Biochemist: The target is a metal-sulfur cluster assembly factor: MSPSALTKENVEDALTLVFDPEIHVDIVTMGLIYGVEILENKNVKVTMTMTTVACPYAPQLLKDVEEAVKEAGAHEVEIDVVFDPPWKPTPELRAMLGV

The starting minibinder is: SNAARRSRIRRLFERVIEAVRQGEDAEELEEEVVREIVRLLRAMGYSEERVAEFVRNFRIMIEKLRKAVAAQQ

Predicted structure:
């Protein structure tokens, strides 16, 4: 019996394959993912933030998120980019980034 | 299944990250994990270019972690 293809955990696993292009840390470890919600018809909503103003996160990052979530089994992907609460690195990530 | 492969890749990430956080000499583990991640990504149908990109990012991430742990010592 195969594991379920479309779960919150499976989507989060897929997002681990998406790296921030400037920092080179996966966006799950960075704490950029605020929420993953499985909706009707295999649609998925990802609520996420960015570390700075939107210009460092060129359309490529959002495209990579969409592709990763679709590879996890999503039909349509809605990405809600939010800045509240402001992104705050964990103590571990702060040490890793030197901030 | 690709779901199982993604889950295994995440667990492999976690193994290396935890080993480095514990201060272990994780170079041999990192190489073993990279080989397995490459195998899994290829089985999922990723192009060689995408596989190389993931590996590069992974290695950079692990090196950043090594430096952070060393600075805490």
């Amino acid at each position: 019996m195969s594991p379920s293809a479309l779960t919150k955990e499976n989507v989060e696993d897929a997002l681990t394959l998406v790296f921030d292009p400037e920092i080179h840390v996966d966006i799950v470890t960075m704490g950029l993912i605020y929420g993953v919600e499985i909706l009707e018809n295999k649609n998925v909503k990802v609520t996420m933030t960015m570390t700075t103003v939107a210009c460092p996160y060129a359309p490529q990052l959002l495209k990579d998120v969409e592709e990763a979530v679709k590879e996890a089994g999503a039909h349509e992907v809605e990405i809600d980019v939010v800045f509240d609460p402001p992104w705050k690195p964990t103590p571990e990530l702060r040490a890793m980034l030197g901030v | 299944s690709n779901a199982a492969r993604r889950s295994r890749i995440r667990r492999l990430f976690e193994r290396v990250i935890e080993a480095v956080r514990q201060g272990e000499d994780a170079e041999e583990l990192e190489e073993e994990v990279v080989r397995e991640i490459v195998r899994l990504l290829r089985a999922m149908g990723y192009s060689e270019e995408r596989v190389a990109e993931f590996v590069r990012n992974f290695r950079i991430m692990i090196e950043k972690l090594r430096k952070a742990v060393a600075a805490q010592q």

Structural biologist: All structures here are predicted, and every effect on binding is judged from a model's assessment of the interface, not from measurement.

Biochemist: With the starting binder as the reference, what does K64L do?

Structural biologist: It ranks far worse. K64, on the binder's third helix, only grazes the target's I23, V25 and M96, yet with leucine the model cannot place the binder reliably. Such light contacts don't explain so large a loss.

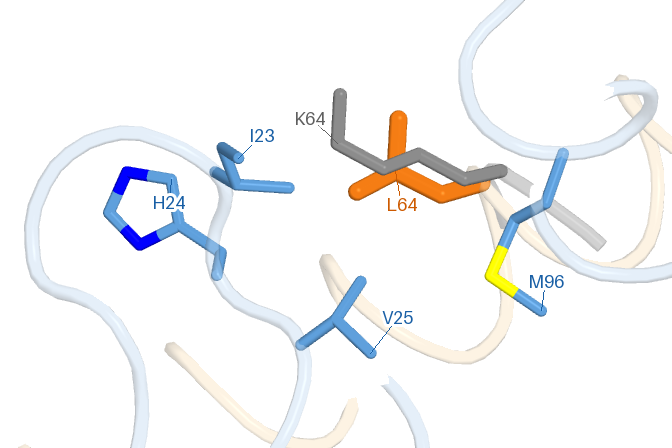
K64L overlaid on the reference pose near target I23, H24, V25 and M96, with the old side chain gray, the new one orange and target residues blue. Throughout, dashed lines are the polar contacts of just the one model drawn; a bond that most other predictions lack is treated as absent in the text.

Biochemist: What about N57S, on the same helix?

Structural biologist: Predicted affinity falls sharply. N57 rests against the target's F19 and hydrogen-bonds to its H24, whereas the serine design has no dependable pose. Serine is polar too, but probably too short to serve both loop residues.

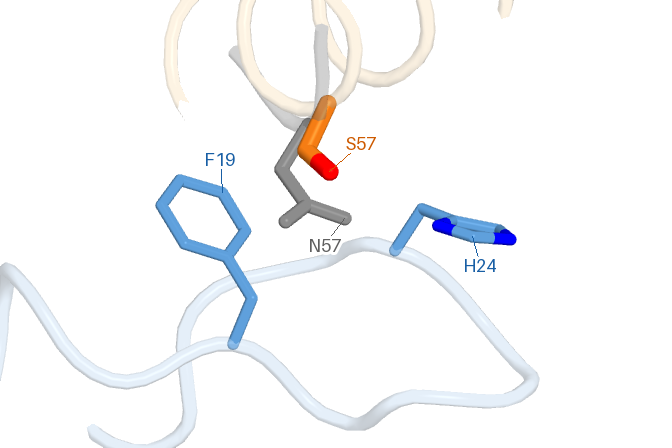
N57S overlaid on the reference pose beside target F19 and H24.

Biochemist: And I9M+R21E, both on the first helix?

Structural biologist: The pair ranks worse. In the reference, I9 sits against the target's L17 and R21 forms a salt bridge with its E92; afterward, the binder's placement is uncertain. Glutamate could repel E92, but I can't separate that from the methionine's effect.

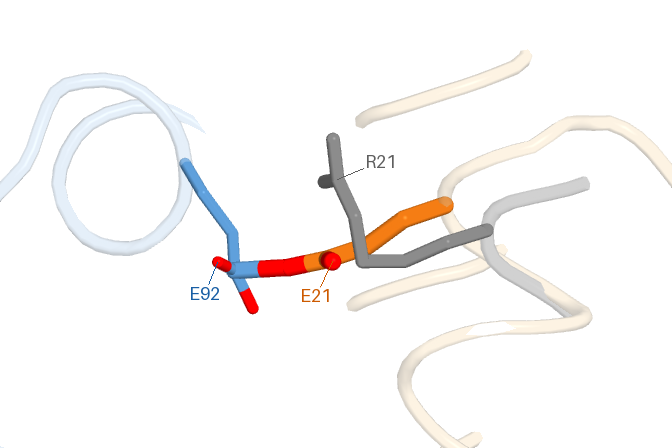
R21E near target E92.

Biochemist: How does R21E+I60V fare?

Structural biologist: It ranks far worse, with no convincing arrangement of the complex. Besides reversing the charge facing target E92, it trims the third-helix isoleucine that leans on target H24. Either change could contribute.

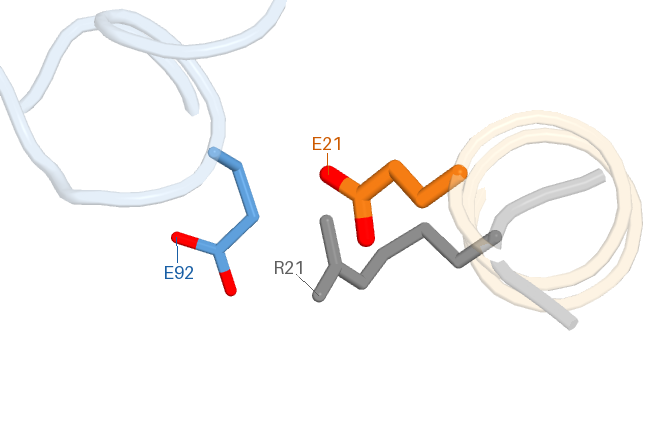
R21E beside target E92.

Biochemist: What happens with A3E+R21L?

Structural biologist: There is a steep fall in predicted affinity, and the pose is unresolved. The binder's A3 only brushes target A5 and N10. Leucine at 21 cannot form the salt bridge to E92, a plausible cost, though the added glutamate may also matter.

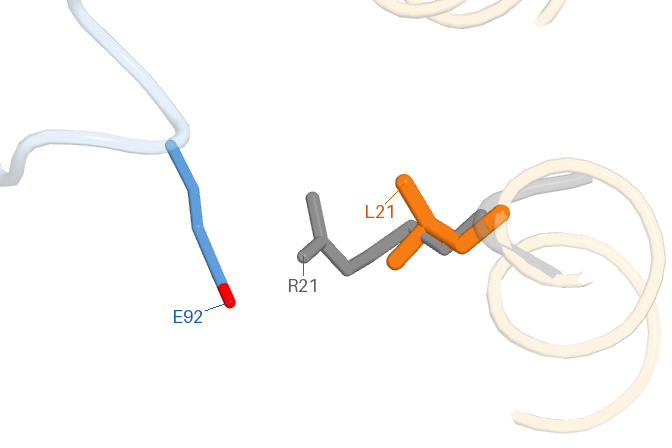
R21L overlaid on the reference pose near target E92.

Biochemist: What does F54V do on the third helix?

Structural biologist: The design ranks far worse and finds no trustworthy pose. F54 lies at the edge of the target's L17 and F19, making little contact. Valine may lack the reach, and its branching close to the backbone is less favorable in a helix.

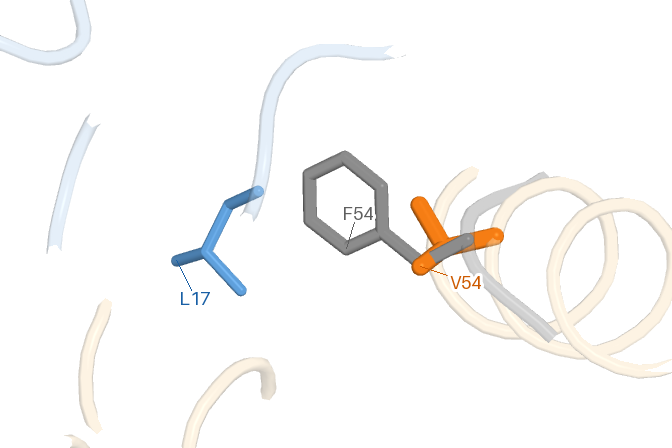
F54V overlaid on the reference pose near target L17.

Biochemist: And R10K, on the first helix?

Structural biologist: Predicted affinity falls heavily. R10 forms salt bridges with the target's E12 and D13, while the lysine design cannot be positioned with confidence. Since the charge is unchanged, arginine's length and broad hydrogen-bonding tip may be what this acidic patch needs.

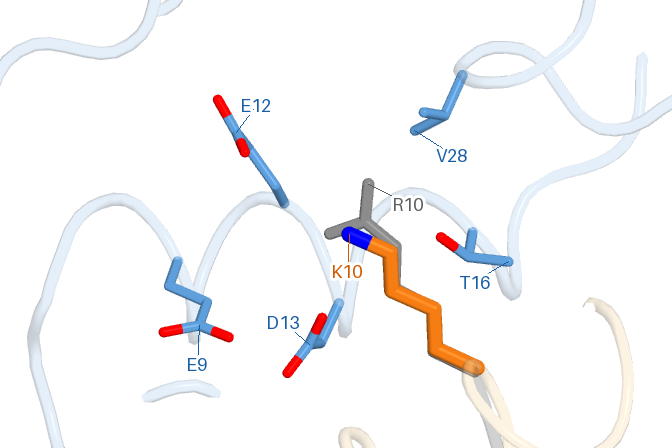
R10K overlaid on the reference pose near target E9, E12, D13, T16 and V28.

Biochemist: What about K64A?

Structural biologist: That ranks far worse, again without a reliable pose. Alanine and leucine both fail to replace the lysine near target I23, V25 and M96. Its length or charged tip may matter more than its faint contacts suggest.

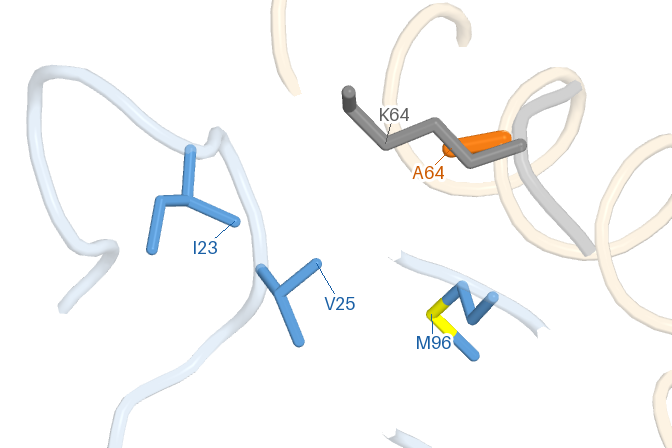
K64A overlaid on the reference pose near target I23, V25 and M96.

Biochemist: How does I17M fare, on the first helix?

Structural biologist: Predicted affinity rises sharply, making this the reference. The binder's I17 has no consistent target contact, while methionine just reaches target T29. Elsewhere, binder R6 gains contact with target D13. A flexible, unbranched side chain may help the helix settle, but these small gains don't account for the size of the improvement.

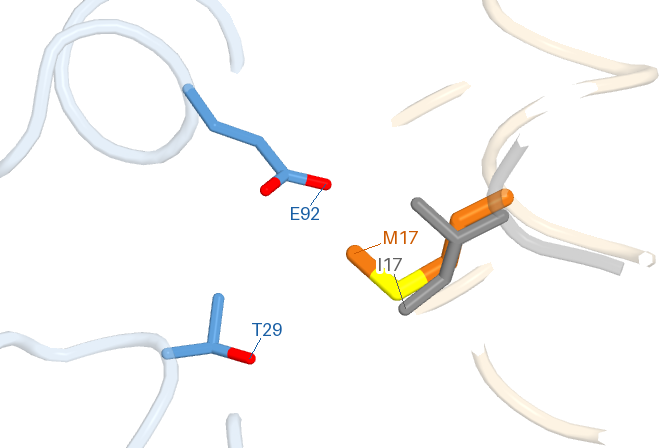
I17M near target T29 and E92.

Biochemist: With M17 in place, what does R21F do?

Structural biologist: It ranks worse. Phenylalanine still lies against target E92 but cannot make the salt bridge, and binder R10 loses its bridge to target E12. This change on its own suggests that position 21 needs positive charge as well as bulk, consistent with the earlier pairs.

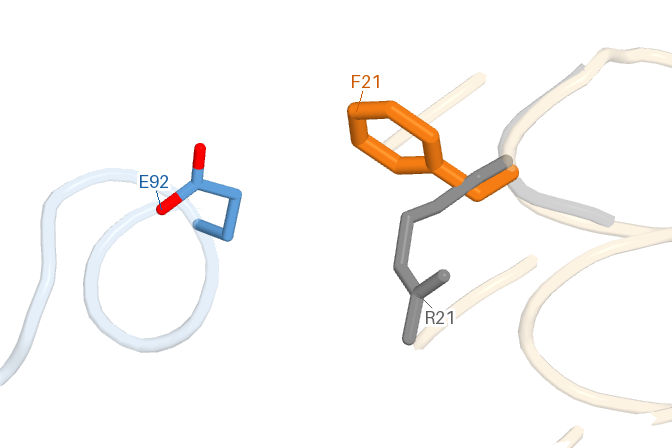
R21F beside target E92.

Biochemist: And F54K?

Structural biologist: This design ranks better and becomes the reference. With M17 present, F54 nestles against target L17 and F19. Lysine keeps the F19 contact and adds a hydrogen bond to L17's backbone. Binder F13 also gains contact with target T16 and L17, and binder I37 with L17. Lysine's long carbon chain apparently stands in for the ring while its amine finds a polar partner, a combination valine cannot offer.

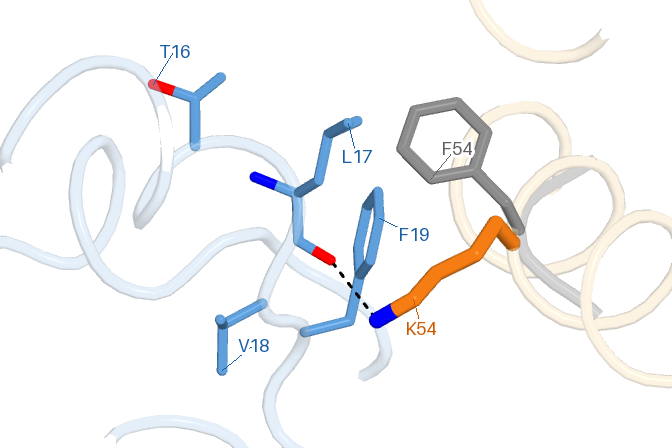
F54K near target T16, L17, V18 and F19.

Biochemist: What does N57S do in this background?

Structural biologist: It ranks far worse here too. Serine still touches target F19, but the hydrogen bond to H24 disappears and the binder shifts. Binder I9 loses target L17, and binder F13 loses target D26. I infer that asparagine's hydrogen bond helps hold the whole binder in register.

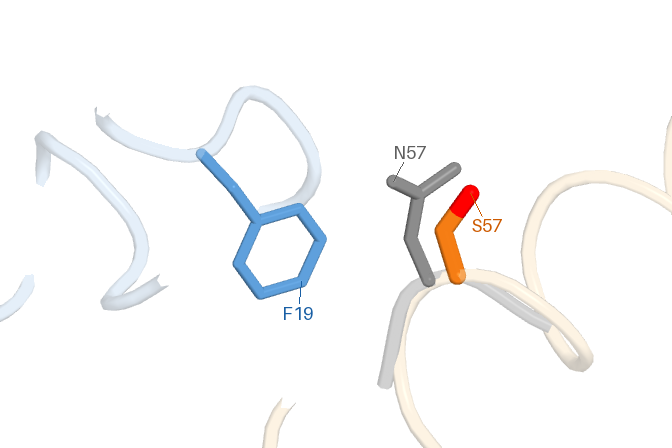
N57S near target F19, with the old binder overlaid on the new pose.

Biochemist: What about I9T?

Structural biologist: Predicted affinity falls. Isoleucine sits against target L17, which threonine scarcely reaches. Binder F13 also loses L17, and binder R6 loses target D13. New contacts from binder R6, R10 and L41 to target N10, E12 and L17, respectively, don't compensate. A smaller, more polar residue probably covers that leucine poorly.

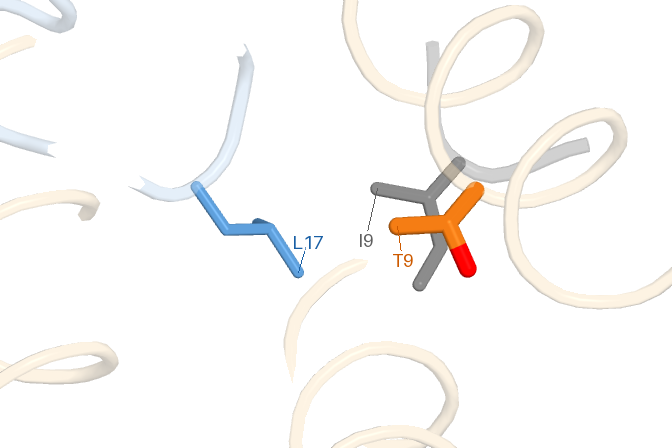
I9T beside target L17.

Biochemist: How does M61F fare, on the third helix?

Structural biologist: The design ranks far worse, and its placement becomes uncertain. M61 fits against the target's F19 and V25. Phenylalanine is also hydrophobic, but a rigid ring may not fit where methionine can bend.

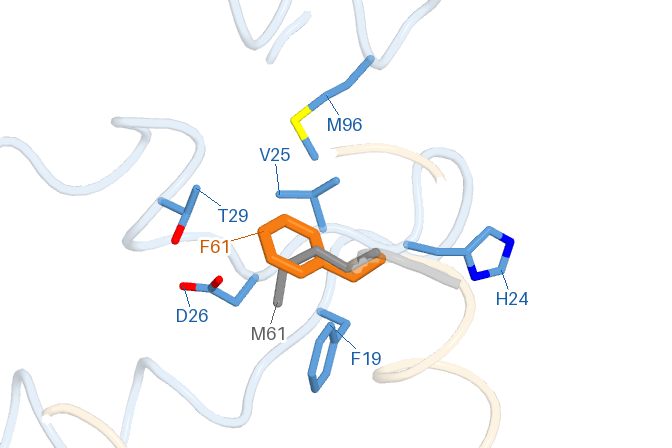
M61F overlaid on the reference pose near target F19, H24, V25, D26, T29 and M96.

Biochemist: And its neighbor, with I60K?

Structural biologist: Predicted affinity falls steeply, with no settled pose. I60 offers a compact nonpolar surface to the ring of target H24, which a flexible, charged lysine probably reproduces poorly.

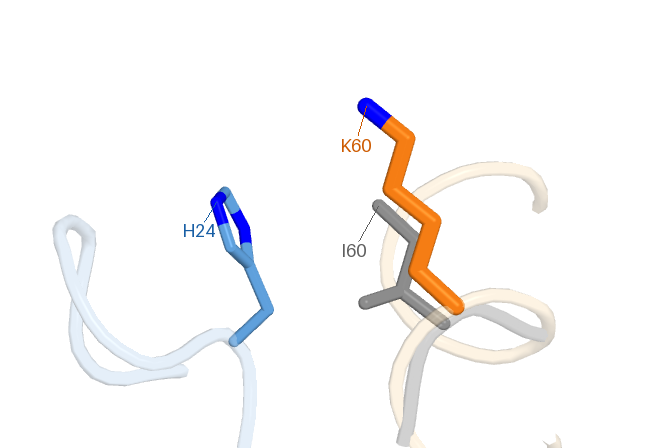
I60K overlaid on the reference pose beside target H24.

Biochemist: What does I60S do?

Structural biologist: It also ranks far worse. Serine makes only glancing contact with target H24. Together with the lysine and the earlier pair containing valine, this suggests that both isoleucine's size and its hydrophobicity count.

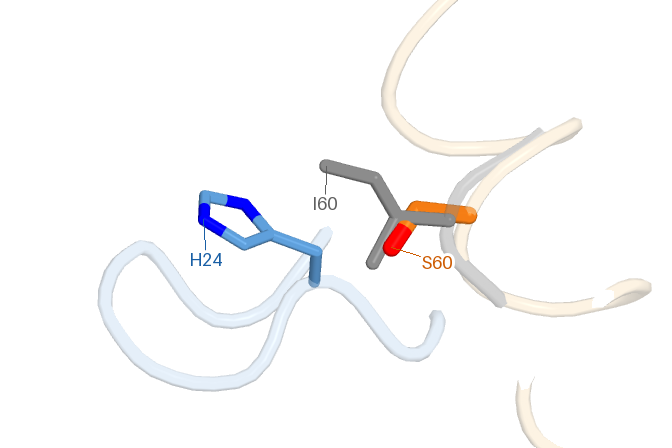
I60S beside target H24.

Biochemist: What happens with V20I+R50K?

Structural biologist: The pair ranks far worse, and the binder changes position. Neither residue at 20, on the first helix, contacts the target consistently. R50, on the third, forms a salt bridge with target E67 that lysine does not keep. That loss is a plausible cause, but the added bulk at 20 could also disturb the binder.

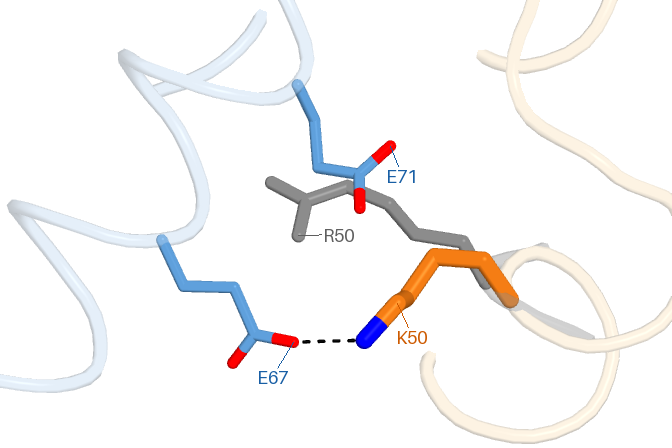
R50K near target E67 and E71, with the old binder overlaid on the new pose.

Biochemist: And F13R+E36A?

Structural biologist: Predicted affinity rises, so both changes join the reference. F13, on the first helix, lies against target T16, L17, F19 and D26. Arginine keeps T16, forms a salt bridge with D26 and hydrogen-bonds to T29. Position 36, on the second helix, has no regular target contact before or after.

Binder K64 gains a hydrogen bond to the backbone of target I23, while binder I9, R10 and M61 lose their contacts with target L17, E12 and F19, respectively. Arginine seems well matched to the polar residues nearby, but neither change appears alone, so the credit belongs to the pair.

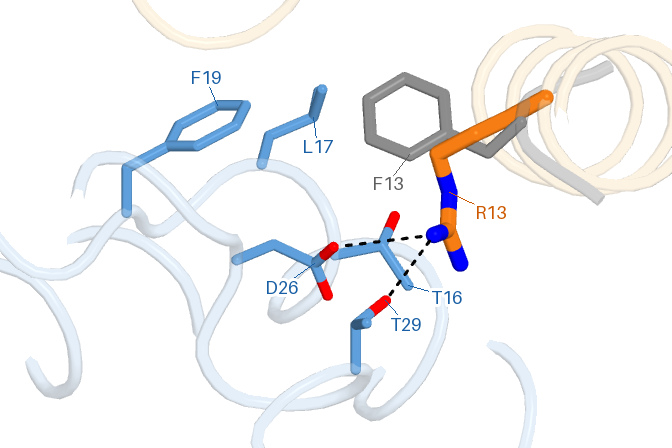
F13R near target T16, L17, F19, D26 and T29.

Biochemist: Which design is best overall?

Structural biologist: The one carrying F13R+I17M+E36A+F54K. It ranks far better than the start and has a confidently predicted interface. Its sequence is: SNAARRSRIRRLRERVMEAVRQGEDAEELEEEVVRAIVRLLRAMGYSEERVAEKVRNFRIMIEKLRKAVAAQQ

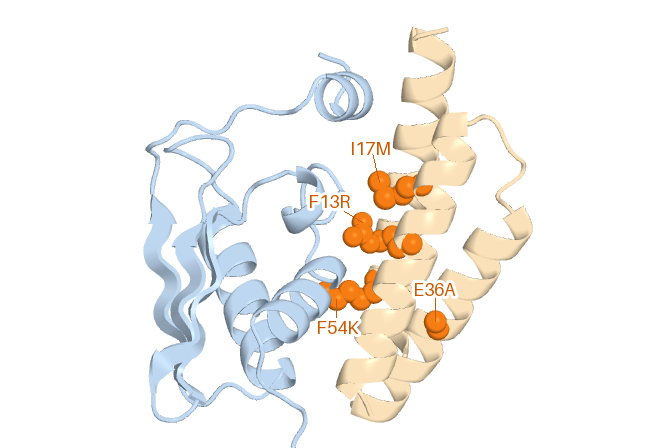
The final complex, with the target pale blue, the binder pale orange and side chains that differ from the start as orange spheres.

Biochemist: What does this target want from a binder?

Structural biologist: The predictions favor arginines facing its acidic residues: binder R10 at target D13, R13 at D26, R21 at E92 and R50 at E67. Support is most direct for R10 and R21, where single changes rank worse. Binder R6 and Y46 add hydrogen bonds to target E71.

Along the target's loop, they favor closely fitted side chains from the third helix: an asparagine at 57 to hydrogen-bond to H24, isoleucine at 60 against that same ring, and flexible methionine at 61 against V25. Lysines at 54 and 64 combine nonpolar contact with hydrogen bonds to the backbone of target L17 and I23. Binder I37 covers target L17, while binder L65 and A68 meet target M96. Methionine at binder position 17 and isoleucine at 9 are also favored, despite little direct contact in the final model.

The predictions argue against removing the positive charge at 21, swapping arginine for lysine at 10, shortening 54, 57, 60 or 64, making 9 or 60 polar, and putting a rigid ring at 61. Even a residue that hardly touches the target can strongly affect predicted affinity.